# Mutating a minibinder against RNA 2',3'-cyclic phosphodiesterase

The target, an Alloalcanivorax RNA 2',3'-cyclic phosphodiesterase: MRCFIAVPVSATLAVTLGQVPGPDPGRTVAAADLHLTLAFLGERREAWVRSLWPSLAELAAASRAFALTLPEAGPFPGPGGRFWAARVTPEPALTDLHARLWRVLAAAGVEREPRPFLPHVTLARLARPTRAAPVAGPWQMPVTSLAVHESPPDGGGYRVLREWPLARPRP

The starting 67-residue binder: MKKPELLFIFKKDGLWYVQSFYEGELYYAASKDEEEAKSPAYFLSLSPEESEKIKKIVNEMQDKYFI

This is the structural model for those sequences.
Amino acid sequence: MRCFIAVPVSATLAVTLGQVPGPDPGRTVAAADLHLTLAFLGERREAWVRSLWPSLAELAAASRAFALTLPEAGPFPGPGGRFWAARVTPEPALTDLHARLWRVLAAAGVEREPRPFLPHVTLARLARPTRAAPVAGPWQMPVTSLAVHESPPDGGGYRVLREWPLARPRP
Amino acid sequence: MKKPELLFIFKKDGLWYVQSFYEGELYYAASKDEEEAKSPAYFLSLSPEESEKIKKIVNEMQDKYFI
């Protein structure tokens, strides 16, 4: 099964992001499928994916919930890109969670991805590349859980295999 | 000389594929040497035909990762 680890977008934020104007989309991401990807696992056996559950549960329990700022939506990964995405400011809490997740994955034998971490929420796959100017936010994204998703080969919705709540924020 | 921004990178069939943003434009390169693929001297030297072939491969991979 093709899997990835992500922070889901709340229903409230999904409605807001669905109203953000953009270029002519080839294919919009459904509200229920909006997410901030932390790690792409690729094709894995289900038993191997499930073997991560104890470590991911421990990571989530050791991580306090926080909020992210999405300053704008625009061409992704940059001008002339083929995706329309909300950018995510790489706050220290996010970069720490991402780094700690990859330590869990490395211990499980997953090679670190060579690409840079460009945190974003994909809103659409565009019909054509765009140099359109970004649409200004800001929007706030609560980070309150960690989830493992299945990415079906033919598109459609992403199935949530397991989700863990983060610890409560400090008072 | 300004530094390029690395947007996307992967290895396939012994080659490093790179998408870079440099001086307001997107560039695509592939090389057996990772640092060469990231280099403006190298990616600016590629013919339009070479660049277009590399771009198609990068686009296909991005469709898998930017979900």

The target site combines aromatic strand residues (Phe4, His35, Phe40, Phe76, Phe83, His120), proline-rich loops around Pro77 and Pro114, and several arginines (Arg82, Arg115, Arg125, Arg131). All structures and binding changes here are computed predictions, not observations. Each round mutates the parent sequence, meaning the best binder so far.

1. Is the E25W/I67R variant better, worse or tied? Far worse, by prediction. Binder Glu25 originally pairs with target Arg131, while Ile67 rests against target Phe4, Phe40 and Tyr158. The mutant cannot be placed reliably, so its contacts are unknown. A charge among those rings may be costly, but this round cannot separate the mutations.

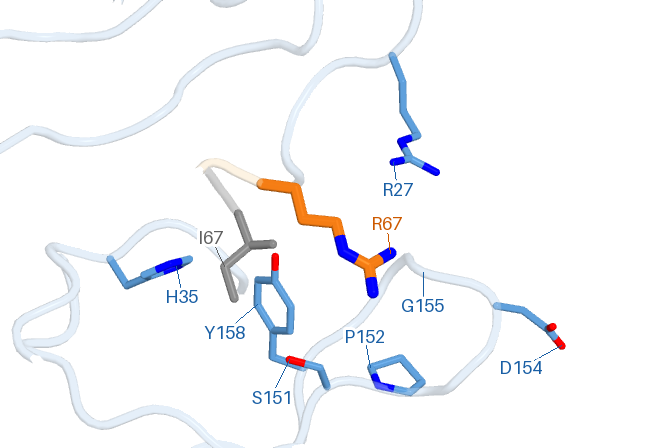
I67R near target His35 and Tyr158, with the old side chain gray, the new one orange and target residues blue. In every panel, a dashed line is a polar contact in that particular model; only those that persist from model to model count as bonds in the text.

2. What happens to binding with F66Y? Predicted binding stays about level, and the parent sequence stands. Binder Tyr66 keeps target Phe76, Phe83 and His120 and a backbone hydrogen bond to Arg125, but loses Pro77. Binder Gln62 also leaves target Phe83. The shared aromatic ring apparently does most of the work.

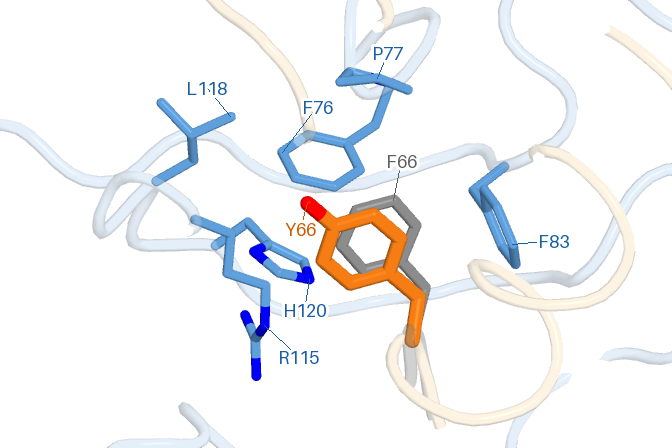
F66Y among target Phe76, Pro77, Phe83 and His120.

3. Is N59D/F66W an upgrade? No, a predicted sidegrade, and it is not kept. Binder Trp66 retains the phenylalanine's partners, while Asp59 trades a side-chain hydrogen bond to target Arg82 for a salt bridge. Binder Lys55 now lies near that arginine, where repulsion may offset any gain.

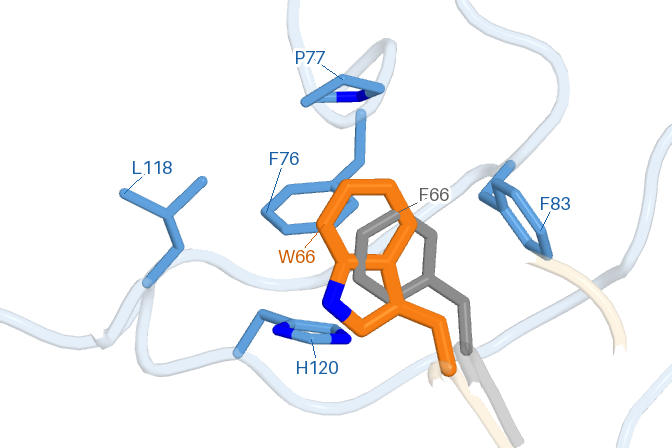
F66W among target Phe76, Phe83 and His120.

4. Does K11E/L26N rate as better, worse or a tie? Better in the model, and both mutations enter the parent sequence. On binder strand 3, Leu26 lay against target Gly80, whereas Asn26 hydrogen-bonds to the backbone of target Pro79. An amide plausibly suits this exposed loop backbone. Binder position 11 has no stable contact before or after, but its contribution cannot be excluded.

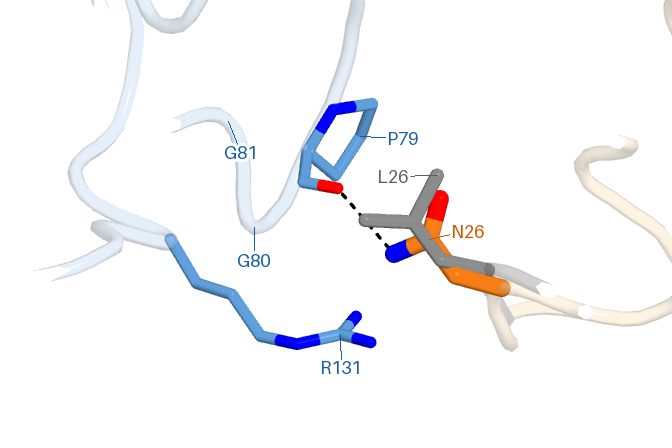
L26N beside target Pro79, Gly80 and Gly81.

5. How does binding respond to F8H? Predicted binding falls sharply. On binder strand 1, His8 still meets target Arg115, as Phe8 did, but binder Phe66 loses its backbone hydrogen bond to target Arg125. The smaller, more polar ring may support the arginine less well, though the contacts hardly explain so large a drop.

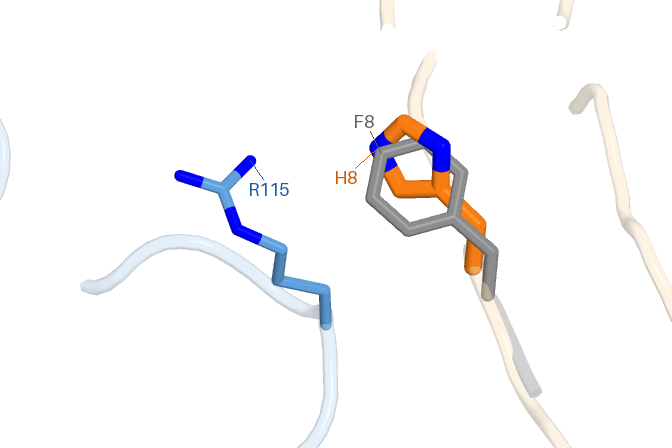
F8H beside target Arg115.

6. Would D63E be an upgrade? No, a modelled downgrade. On binder helix 3, Asp63 forms salt bridges with target Arg82 and Arg125. Glu63 keeps Arg125 and touches target Phe83 but releases Arg82, which also loses its hydrogen bonds to binder Asn59. With charge unchanged, the extra length probably upsets this network.

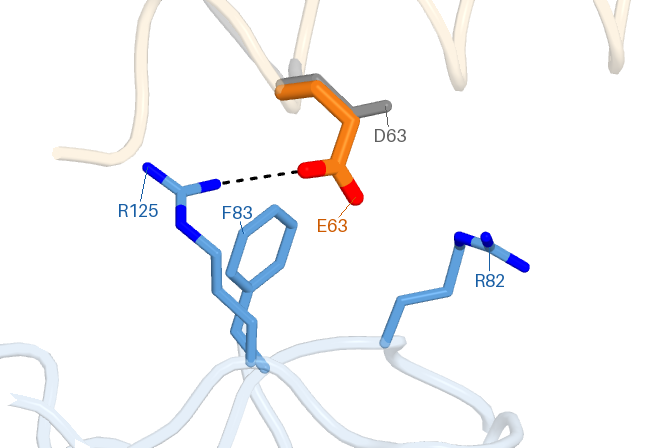
D63E with target Arg82, Phe83 and Arg125.

7. Which describes F8H/D63G: better, worse or tied? Far worse, as computed, with no dependable bound structure. Binder Phe8 normally meets target Arg115, and its replacement was already damaging alone. Glycine also removes the carboxylate bridging target Arg82 and Arg125 and may loosen the helix, but its share is unknown.

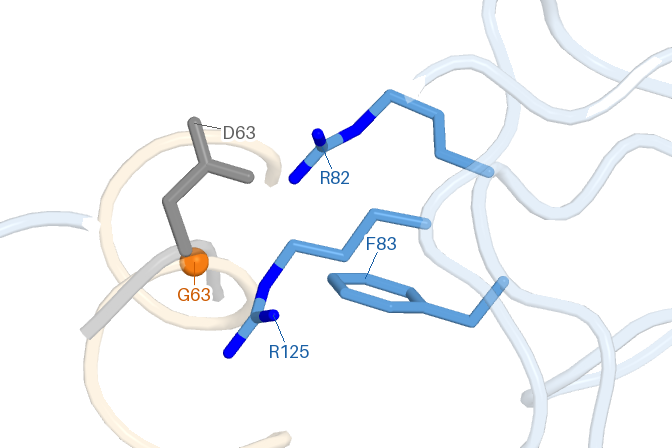
D63G with target Arg82, Phe83 and Arg125.

8. What does P4A do to binding? Binding is expected to stay put. Neither proline nor alanine in this binder loop holds a contact with the target, which may explain the indifference. The parent sequence is unchanged.

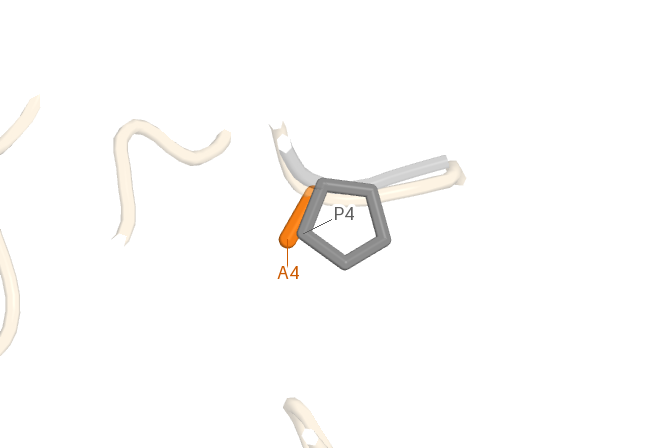
P4A, with no target residue close enough to draw.

9. Does E5K/K32E count as an upgrade? No, more of a predicted sidegrade, and it is set aside. These opposite charge swaps, on binder strand 1 and in a loop, preserve net charge, and neither position steadily engages the target before or after.

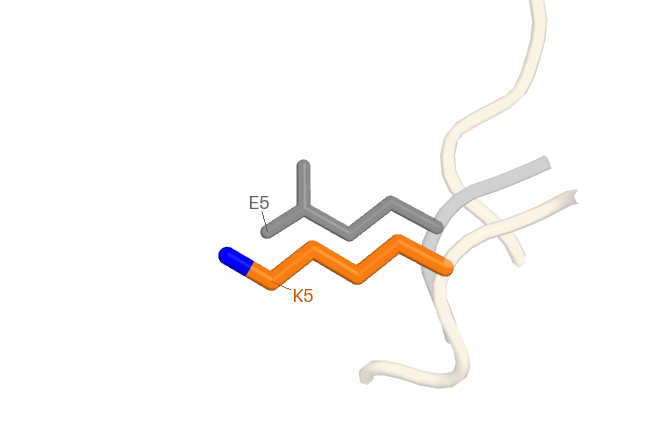
E5K, with no target residue near enough to show.

10. Is Q19W better, worse or even? Worse, the model predicts. On binder strand 2, Gln19 only grazes target Pro77, while Trp19 covers Pro77, Gly80 and Gly81. Binder strand 1 gains some contacts but loses others: Leu6 with target Pro116, Leu7 with Pro77 and Ile9 with Arg115. The bulky ring may disturb its neighbours' fit.

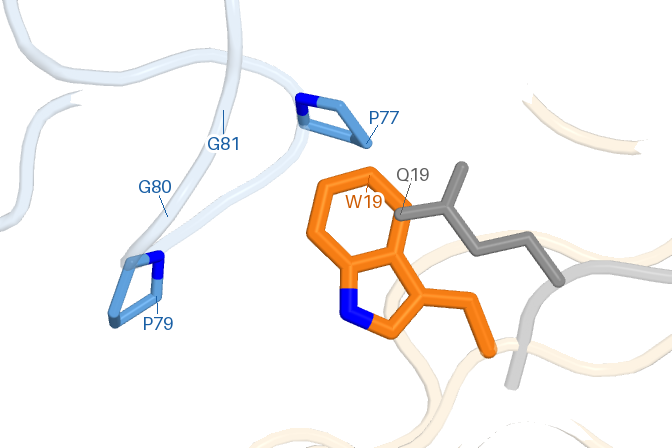
Q19W beside target Pro77, Gly80 and Gly81.

11. Where does binding go with E25W alone? Predicted binding hardly moves, so the parent sequence keeps Glu25. Tryptophan gives up the salt bridge from strand 3 to target Arg131 and finds no lasting partner. That bridge seems dispensable, which points to I67R as the likelier problem in round 1.

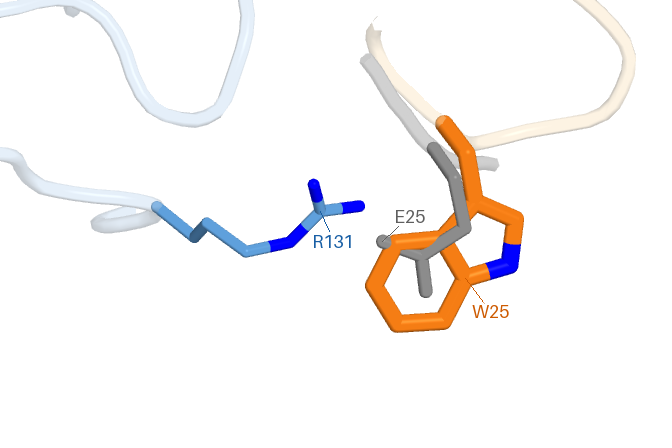
E25W near target Arg131.

12. Is F66M/I67Y an upgrade? No, a computed downgrade. In the binder's tail, Met66 keeps target Phe76, Phe83 and His120 but loses Pro77. Tyr67 keeps target Phe40, loses Phe4 and Tyr158, and moves its backbone hydrogen bond from His35 to Thr122. Strand contacts shift too. The tail may sit less snugly, though neither mutation can be blamed alone.

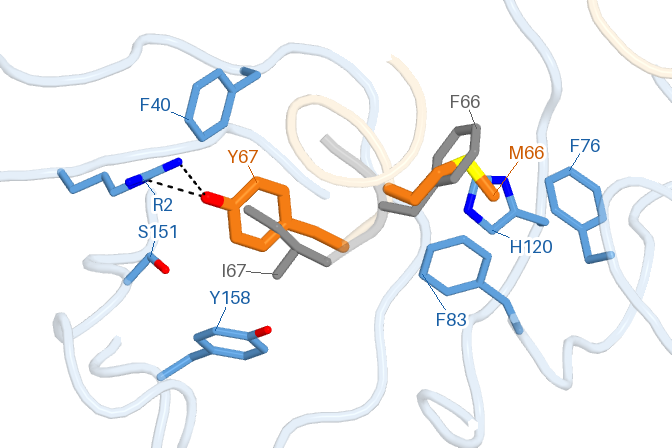
F66M and I67Y among target Phe40, Phe76, Phe83 and Tyr158.

13. Does N59E/F66Y come out better, worse or tied? Worse, in prediction. Binder Glu59 replaces a side-chain hydrogen bond to target Arg82 with a salt bridge, and Tyr66 again loses target Pro77. Since F66Y alone tied earlier, suspicion falls on the longer Glu59 or on the combination, but the contacts show no clear cause.

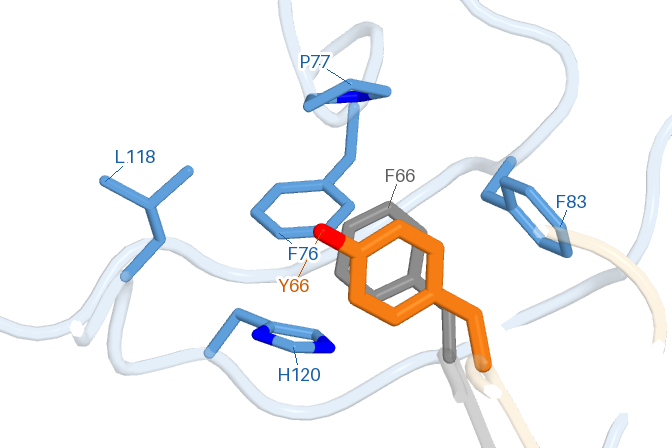
F66Y with target Phe76, Pro77, Phe83 and His120.

14. What happens to binding with I67F? Predicted binding increases, and Phe67 joins the parent sequence. It keeps target Phe4 and Phe40 and the backbone hydrogen bond to His35, and now leans on His35 in place of Tyr158. A nonpolar ring plausibly fits this aromatic pocket well. The binder's strands also adjust: Leu7 gains target Gly78, Ile9 moves to Pro116 and Phe10 reaches Arg115, while binder Leu6 and Trp16 lose contact.

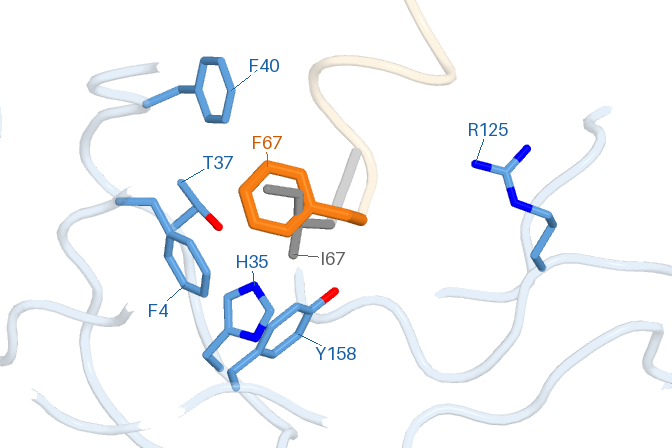
I67F among target Phe4, His35, Phe40 and Tyr158.

15. Would F10L/N26M be an upgrade? No, a large predicted downgrade. Binder Leu10 loses the phenylalanine's contact with target Arg115, and Met26 touches target Gly78 instead of hydrogen-bonding to Pro79. A backbone hydrogen bond that the parent sequence now makes between binder Glu11 and target Pro114 also disappears. Either the lost ring or the lost amide could matter.

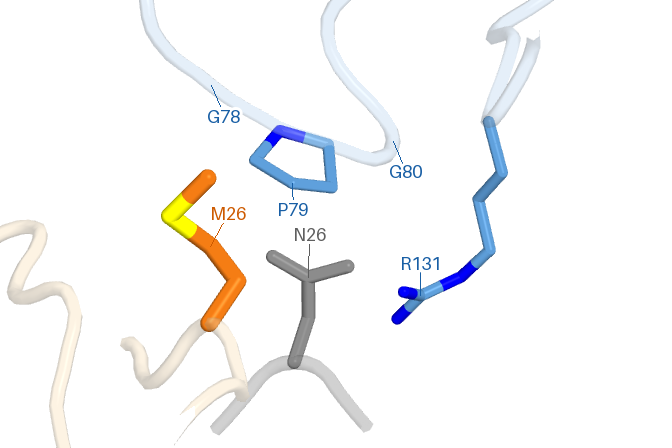
N26M beside target Gly78, Pro79 and Gly80.

16. Is E11Y/F67P better, worse or a tie? Worse, as modelled. Binder Tyr11 lacks the backbone bond to target Pro114, and neighbouring Phe10 leaves target Arg115. Binder Pro67 retains target Phe4 and the hydrogen bond to His35 but no longer presses against His35 or Phe40. Proline may underfill the pocket, although the two effects are entangled.

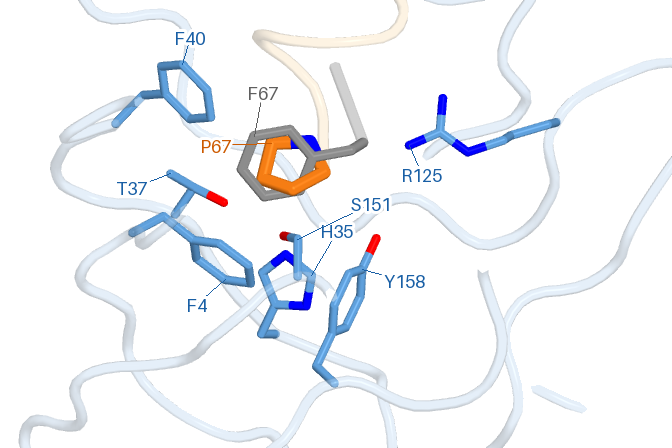
F67P among target Phe4, His35 and Phe40.

17. How does binding change with F10W/Q62Y? It is predicted to drop steeply. Binder Trp10 extends beyond target Arg115 to Glu113 and Pro114, while Tyr62 on helix 3 meets target Pro77 as glutamine did. However, binder Glu11 loses its bond to target Pro114, Leu7 leaves Gly78 and Ile9 leaves Pro116. Added bulk at either position may displace strand 1, despite new contacts elsewhere.

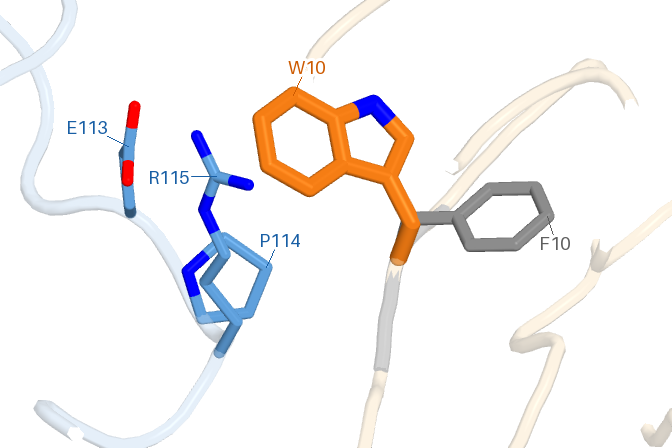
F10W near target Glu113, Pro114 and Arg115, with the old binder laid onto the new pose.

18. Is Q62E an upgrade? No, a computed sidegrade, and it is not adopted. Binder Glu62 exchanges contact with target Pro77 for a salt bridge to Arg82. Binder Leu7 and Phe8 gain loop contacts as Met61 loses target Pro114. Because Arg82 already pairs with binder Asp63, another acid may add little.

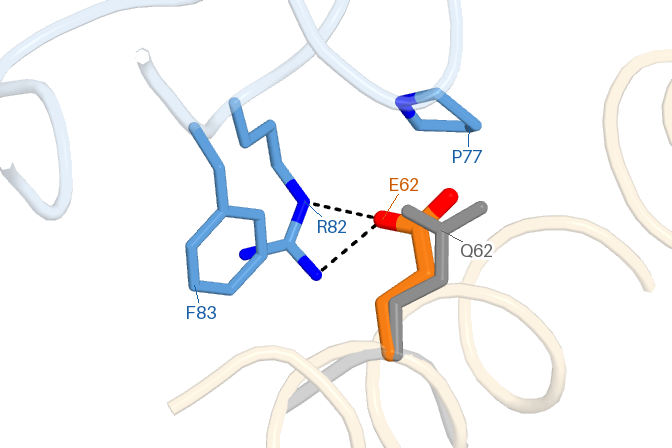
Q62E with target Pro77, Arg82 and Phe83.

The best design comes from round 14 and carries K11E, L26N and I67F. It has a confidently modelled interface and is predicted to be far better than the start.

Its sequence: MKKPELLFIFEKDGLWYVQSFYEGENYYAASKDEEEAKSPAYFLSLSPEESEKIKKIVNEMQDKYFF

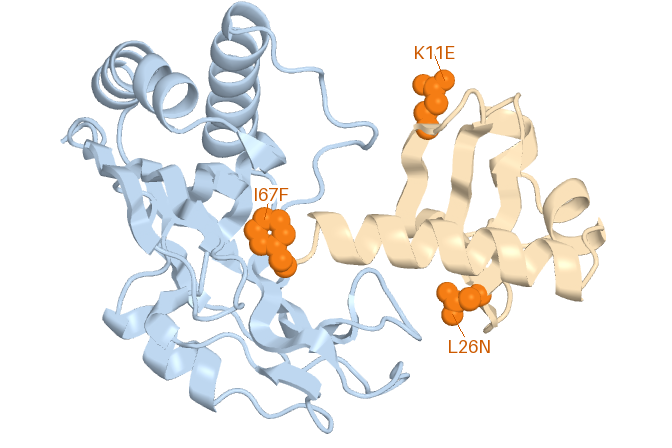
The final complex, with the target pale blue, the binder pale orange and side chains that differ from the start as orange spheres.

Against this target, the predictions favor an aromatic binder tail. Phenylalanine is the best residue tried at position 67, against target Phe4, His35 and Phe40, while position 66 appears to accept several aromatic rings against target Phe76, Phe83 and His120. On the binder's helix, they favor short polar side chains, with Asn59 holding target Arg82 and Asp63 bridging Arg82 and Arg125. On its strands, they favor Phe8 and probably Phe10 against target Arg115, along with Asn26 at the target's Pro79 backbone, a mutation made only together with K11E.

The predictions argue against histidine at binder position 8, tryptophan at 19 and glutamate at 63. Paired mutations also cast doubt on arginine, tyrosine or proline at 67 and on extra bulk at 10 or 62. No variant that adds a salt bridge to target Arg82 improves predicted binding, so fit appears to matter more than added charge or size.